Shaping a minibinder against an AbiV family protein

A methionine on one of the target's helices sits amid the site, offering a flexible, greasy side chain next door to a charged glutamate. The target is an AbiV family abortive infection protein from Gammaproteobacteria, possibly a single domain of it, and the binder is a helical miniprotein of 63 residues. All structures and effects here are computed, so each verdict comes from a prediction rather than an experiment.

Target sequence: MKFERYFQLIDFVEAEIHGIKGEVEGIGNKQSMSLHFLALDHARAIAILIDRKAFSSALALLRVLYESSIRGCWLKYCANEEQLELFIENDHLPKLKKLVKEVDHKMDFKGSLTSIHENDMECLCGFTHSGLTPMNANFDGKTYKNGYSIEQVEAALDFAVYYLRISFMELISYANNRDLETIFTKFETYLTK

Starting binder sequence: MSDADREALRRAFERFEDLDPDDIGSPEALAEAMGSAAFYLMSETGLTLEEIYDAFRASRRRR

Predicted structure:
Amino acid sequence: MKFERYFQLIDFVEAEIHGIKGEVEGIGNKQSMSLHFLALDHARAIAILIDRKAFSSALALLRVLYESSIRGCWLKYCANEEQLELFIENDHLPKLKKLVKEVDHKMDFKGSLTSIHENDMECLCGFTHSGLTPMNANFDGKTYKNGYSIEQVEAALDFAVYYLRISFMELISYANNRDLETIFTKFETYLTK
Amino acid sequence: MSDADREALRRAFERFEDLDPDDIGSPEALAEAMGSAAFYLMSETGLTLEEIYDAFRASRRRR
């Protein structure tokens, strides 16, 4: 996704989630909502960092955006009462690979989430840690510059938008007295340009 | 409504078979319960949320 379109999408998303009430029935729903708000906060932080040309830091947020979105879905749709109690009391969740598989099935992503997890996880981990990937991207052995290509950053934004879409739709589903079809249709217009 | 749309609805409602129809009294309540799955179903079928809700109610009549 082009940077300017991503910035416009973030502005739209923030305008639409403004005023969504945090009071929902069920502790799984409350925790899910909090994680989806956190995912959107990460998506906004990515926009700020890209605007300031802090690409390594922006790419490091991709993993936490992804994790927050998946965990939010899993707590609402997949966790049983015992698993919810373990999360609330002990901050315990199953491994992310298991959460991804269960969410993929429940929400009918047809293996897309599982494929992303298996194929992109090592790259996402490299962005999160101060490893060779971020170091090599910022220094070419003779000069310092942002070593990421525009194409790499644009591909990273496609990844961010994939999970942003999930979390935005989860939050908007709680909005009363709003035209959800119009909101969904407007969101989708940012994906096709 | 096409046969493909009926099948997509049937599959979605099977994955959400645990939804209590007594708790789902409006299109908005269905959207809250199904979340993003309701929106993806709208995109896949071209149906409105109200039409999906009517199909949900029909699928949940006593068996």

That methionine is target M169, and binder F39 lies against it and target I172, S173, L180 and F184. The binder's first helix faces the target's K106 to K110 stretch, while its second runs past target K76, Y77 and Y174. Every substitution is in the binder. Each trial is built on and compared with the reference, the best design so far.

Trial 1, D18S+E32D+M34K, greatly reduces predicted binding. In the reference, loop residue D18 only grazes target K106, while E32 and M34 in the second helix make backbone hydrogen bonds to target K76 and Y77. The variant has no reliable pose, and the three effects cannot be separated.

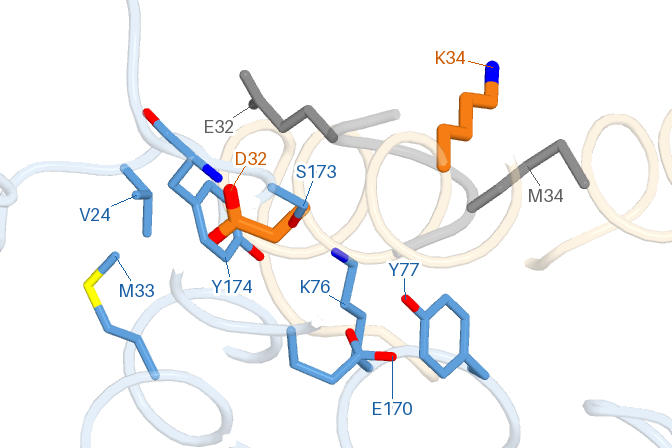
E32D and M34K, overlaid on the reference pose near target K76, Y77 and Y174, with old side chains gray, new ones orange and target residues blue. Only one of the repeated predictions is pictured each time, with dashes for its possible hydrogen bonds; the text goes by what most predictions agree on, which may be fewer bonds.

Trial 2, A31S+S36A+E44T, is predicted to be very harmful. Binder S36, at the start of the third helix, hydrogen bonds to target E170, whereas A31 and E44 have only marginal contacts. Alanine lacks serine's hydroxyl, but with three changes and no dependable complex, that loss cannot be singled out.

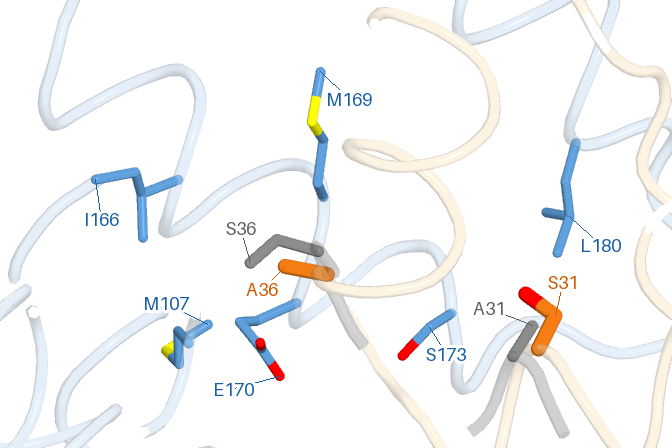
S36A and A31S beside target M169, E170, S173 and L180.

In trial 3, Y40A is expected to give a much weaker binder. The tyrosine, on the third helix, rests against target F109 and R165. Alanine yields no convincing pose, probably because a methyl group cannot cover the surface that the ring does.

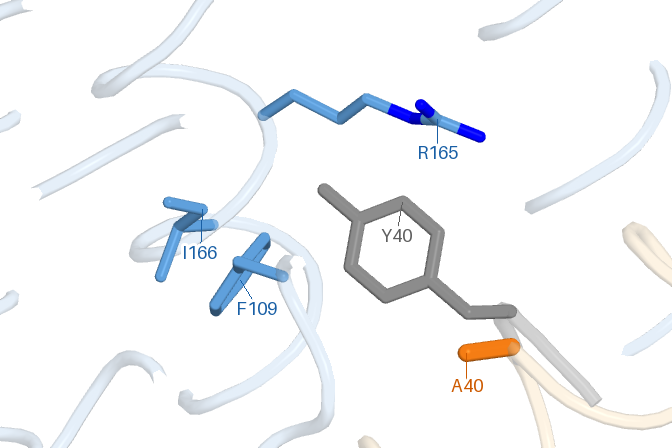
Y40A, overlaid on the reference pose by target F109, R165 and I166.

With Y40F in trial 4, predicted binding improves. Phenylalanine keeps both contacts and adds target I166. Elsewhere, binder M42 reaches target F184 and binder E44 forms a salt bridge with target K110. This largely nonpolar spot seems to want the ring and to fit it better without the hydroxyl. The variant becomes the reference.

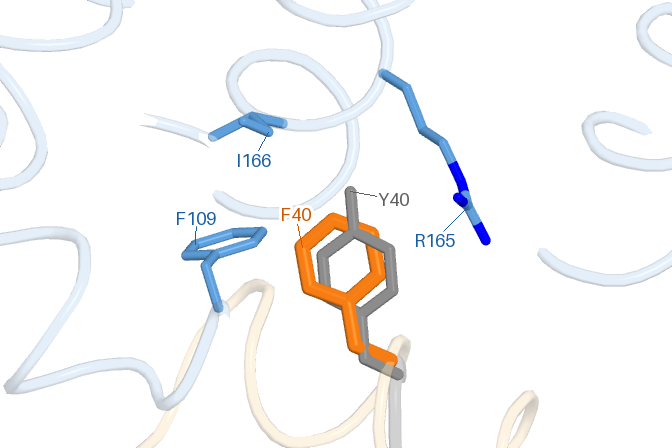
Y40F among target F109, R165 and I166.

Trial 5, F16M+S36L+F39V, sharply reduces predicted binding and leaves the pose uncertain. It removes the F16 ring from target Y77 and K106, replaces the small serine at target E170 with a bulky leucine, and shrinks F39 in the patch around target M169. Any of these could be responsible.

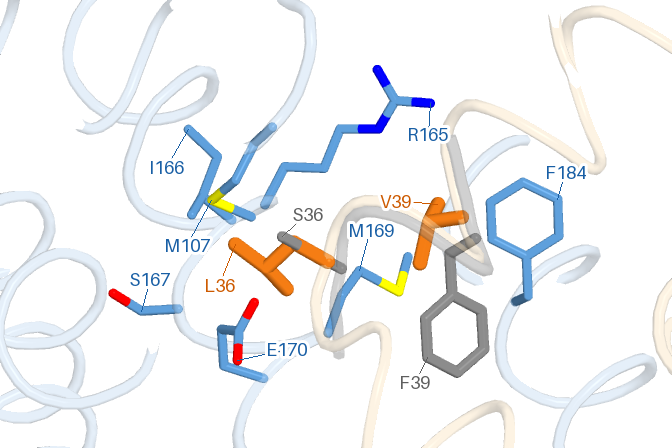
S36L and F39V, overlaid on the reference pose near target M169, E170 and F184.

Trial 6, A12I, is predicted to be helpful. The alanine on the first helix has no lasting contact with the target, but isoleucine reaches target M107. A larger hydrocarbon side chain probably fills unused space beside that methionine. The new reference carries Y40F+A12I.

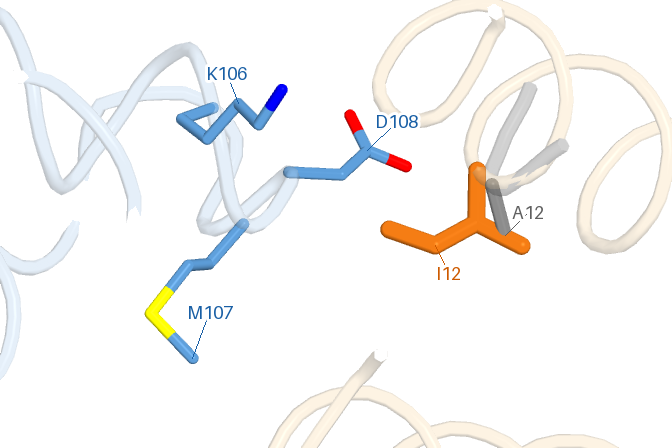
A12I beside target K106, M107 and D108.

In trial 7, A8R+E32Q+S43R is expected to make a weaker binder. Position 8, previously out of contact, gains a salt bridge to target D108, and R43 gains one to target E188 while still touching F184. Q32 keeps the glutamate's contacts. However, the arginines also approach the positive target residues K110 and R165, respectively, and binder R11 and R15 lose some packing. Repulsion may offset the new bridges, though no substitution is tested alone.

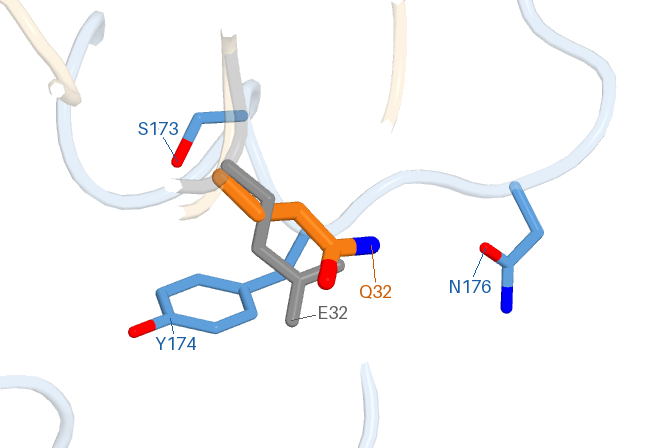
E32Q near target S173, Y174 and N176.

R15L, in trial 8, is predicted to be severely harmful. From the first helix, the arginine lies along target H105 and K106 and hydrogen bonds to both the side chain and backbone of H105. Leucine's side chain cannot make such bonds, which may be why no trustworthy pose emerges.

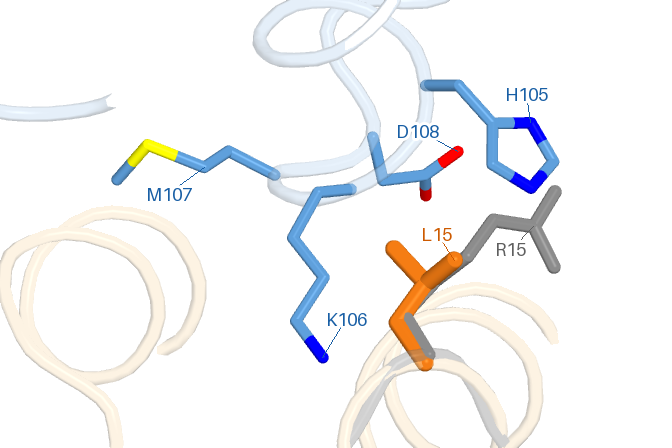
R15L, overlaid on the reference pose along target H105, K106 and D108.

Predicted binding is reduced by F39W in trial 9. Tryptophan still meets target M169, L180 and F184 and now hydrogen bonds to S173, but it gives up packing against I172 and S173. Binder A37 also picks up target M107. The larger ring apparently fits this hydrophobic patch less snugly, and the gains do not compensate.

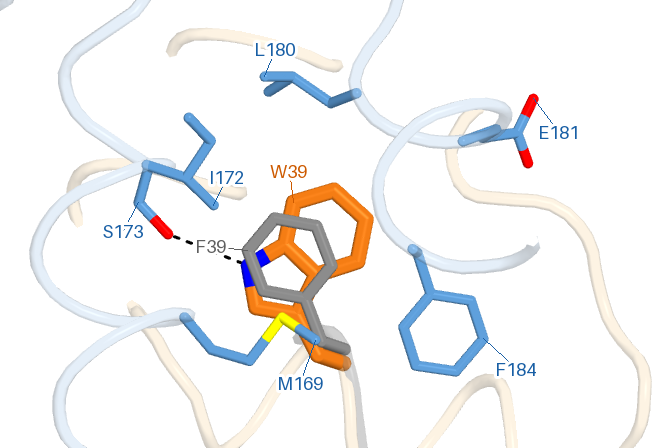
F39W among target M169, I172, S173, L180 and F184.

Trial 10, R15H, is expected to produce a weaker binder. Histidine hydrogen bonds to the backbone of target H105 and K106 and touches D108, but loses the bond to the H105 side chain. It costs less than leucine, suggesting that polarity helps here, while arginine's reach or positive charge adds something more.

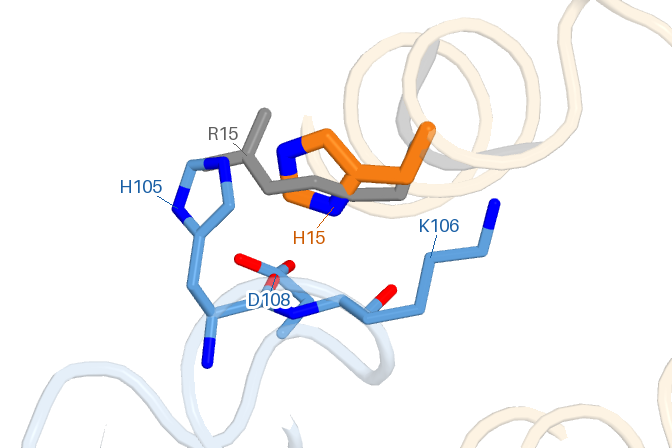
R15H next to target H105, K106 and D108.

In trial 11, R11L is predicted to be harmful. This first-helix arginine lies against target D108 and forms a salt bridge with it, despite the nearby positive K110. Leucine hardly reaches either. The bridge seems to be worth more than relief from that repulsion.

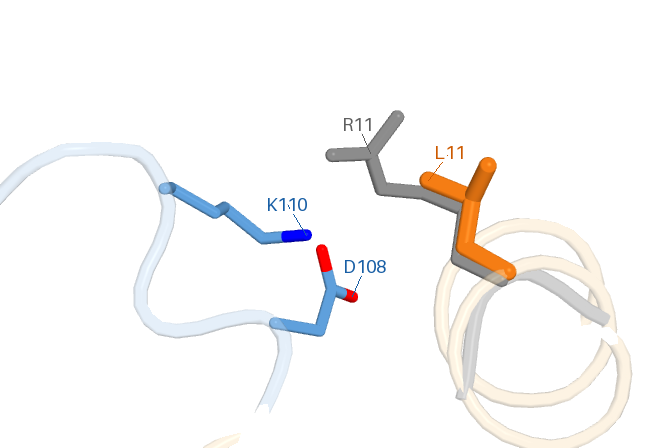
R11L facing target D108 and K110.

Trial 12, F16Y, brings a large fall in predicted binding. Phenylalanine sits against target Y77 and K106, whereas tyrosine merely brushes Y77. Binder I12 loses target M107, and the backbone hydrogen bonds from binder R15 and E32 disappear, although new contacts form at target L180, N176 and R165. The added hydroxyl probably lacks room and shifts the binder.

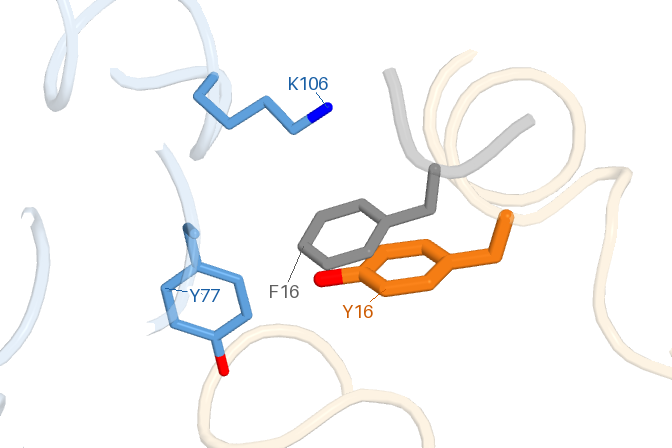
F16Y beside target Y77 and K106.

E32L, in trial 13, is expected to weaken binding. Like glutamate, leucine touches target Y174 and makes the backbone hydrogen bond to K76. Binder F39 loses target S173 while binder A37 gains M107, but these small shifts do not clearly explain the result.

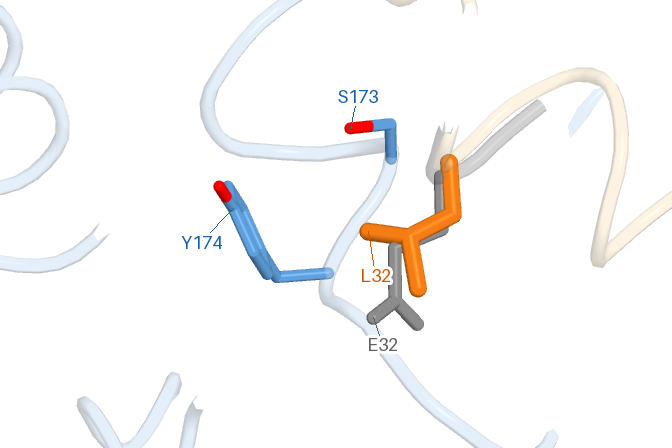
E32L near target S173 and Y174.

Trial 14, E44I, is predicted to be highly harmful, and the complex cannot be placed with confidence. The glutamate on the third helix pairs with target K110. Isoleucine removes that charge and, being branched near the backbone, suits a helix less well, so both effects may contribute.

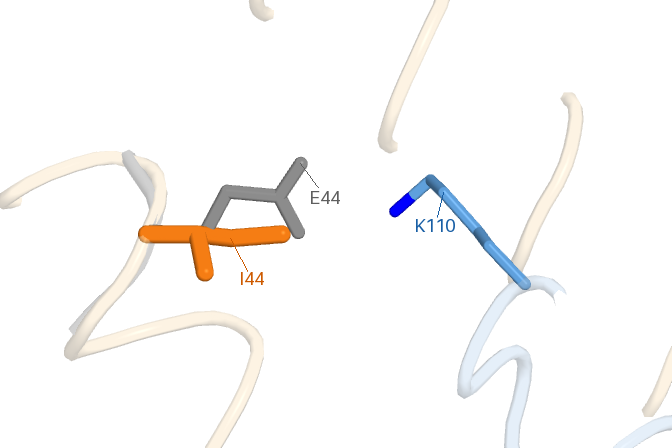
E44I, overlaid on the reference pose opposite target K110.

In trial 15, R15K+S36A+A37P is expected to give a stronger binder. Lysine keeps the hydrogen bond to the backbone of target H105 and touches D108, giving up arginine's other contacts. A36 loses the side-chain hydrogen bond to target E170, keeps the backbone one and adds packing on M169. P37 settles against target M107, which alanine only skimmed, and binder I12 moves from M107 to D108. Binder L49 gains target L180, though F16 and E32 each lose a contact.

Proline is often comfortable in a helix's first turn and may steady this one, but the credit belongs to the set. The result does show that the S36 hydroxyl, also removed in trial 2, is dispensable in this setting. All three substitutions enter the reference.

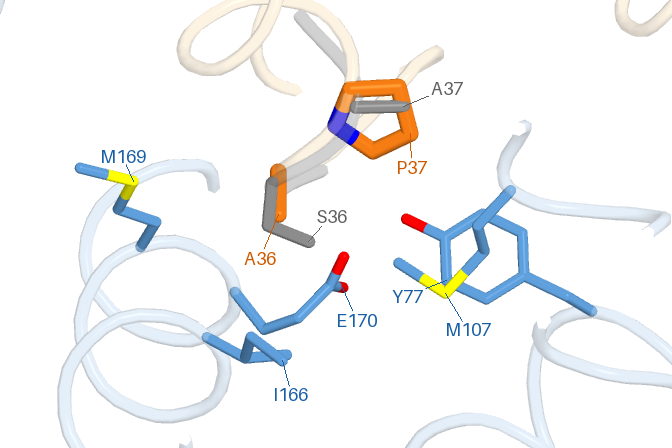
S36A and A37P near target M107, M169 and E170.

Trial 16, R11Y+A31T+F40D, cuts predicted binding steeply, and no credible pose remains. It removes the salt bridge to target D108, enlarges the marginal A31, and puts a small charged group where a ring covered target F109, R165 and M169. Trials 3 and 11 make positions 40 and 11 likely suspects, without apportioning the loss.

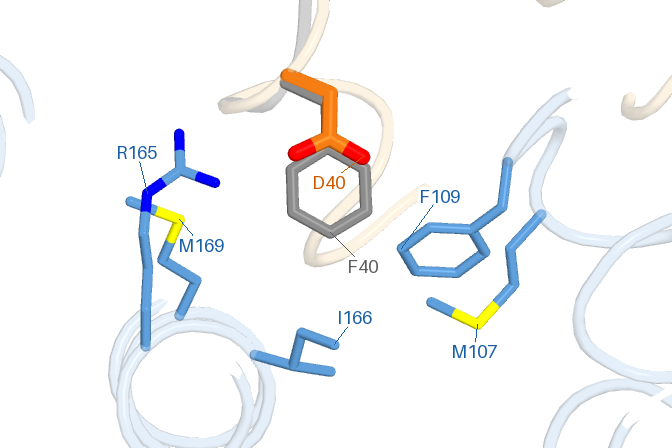
F40D, overlaid on the reference pose among target F109, R165 and M169.

Trial 17, E28Y, is predicted to be harmful. On the second helix, glutamate touches target N176, while tyrosine turns to target L180. Binder K15 gains a backbone hydrogen bond to target K106, but binder L49 loses L180. The ring may simply displace an existing contact.

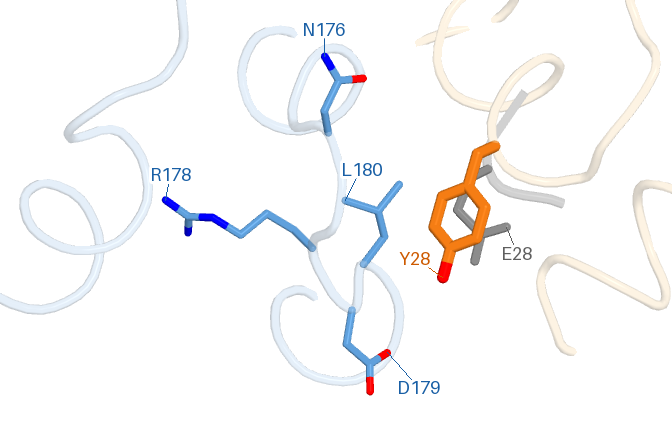
E28Y near target N176 and L180.

The best design overall is that of trial 15, carrying A12I+R15K+S36A+A37P+Y40F. Its modelled interface is confident, and it is expected to be a much stronger binder than the starting design.

Final binder sequence: MSDADREALRRIFEKFEDLDPDDIGSPEALAEAMGAPAFFLMSETGLTLEEIYDAFRASRRRR

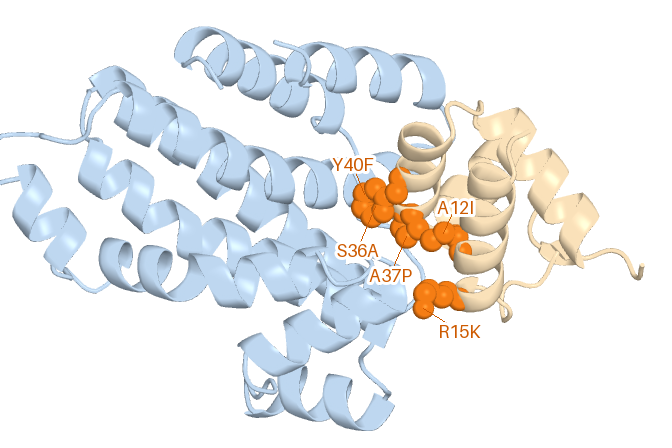
The whole final complex, with the target pale blue, the binder pale orange and side chains that differ from the start as orange spheres.

The predictions favor an interface built on three binder phenylalanines: F39 in the patch formed by target M169, I172, L180 and F184, F40 against target F109 and R165, and F16 on target Y77. They disfavor tryptophan at 39, tyrosine at 16 or 40, and alanine at 40. Near target M107 and D108, they favor isoleucine over alanine at binder position 12. Alanine at 36 and proline at 37 are supported only together with lysine at 15.

Around that core, the predictions favor arginine at binder position 11 for target D108, a long positive side chain at 15 for the backbone of target H105, and glutamate at 44 for target K110. Glutamates at binder positions 28 and 32 are also preferred, for less clear reasons. The changes to avoid are hydrophobic replacements at these charged positions and, more tentatively, extra arginines near the target's own positive charges.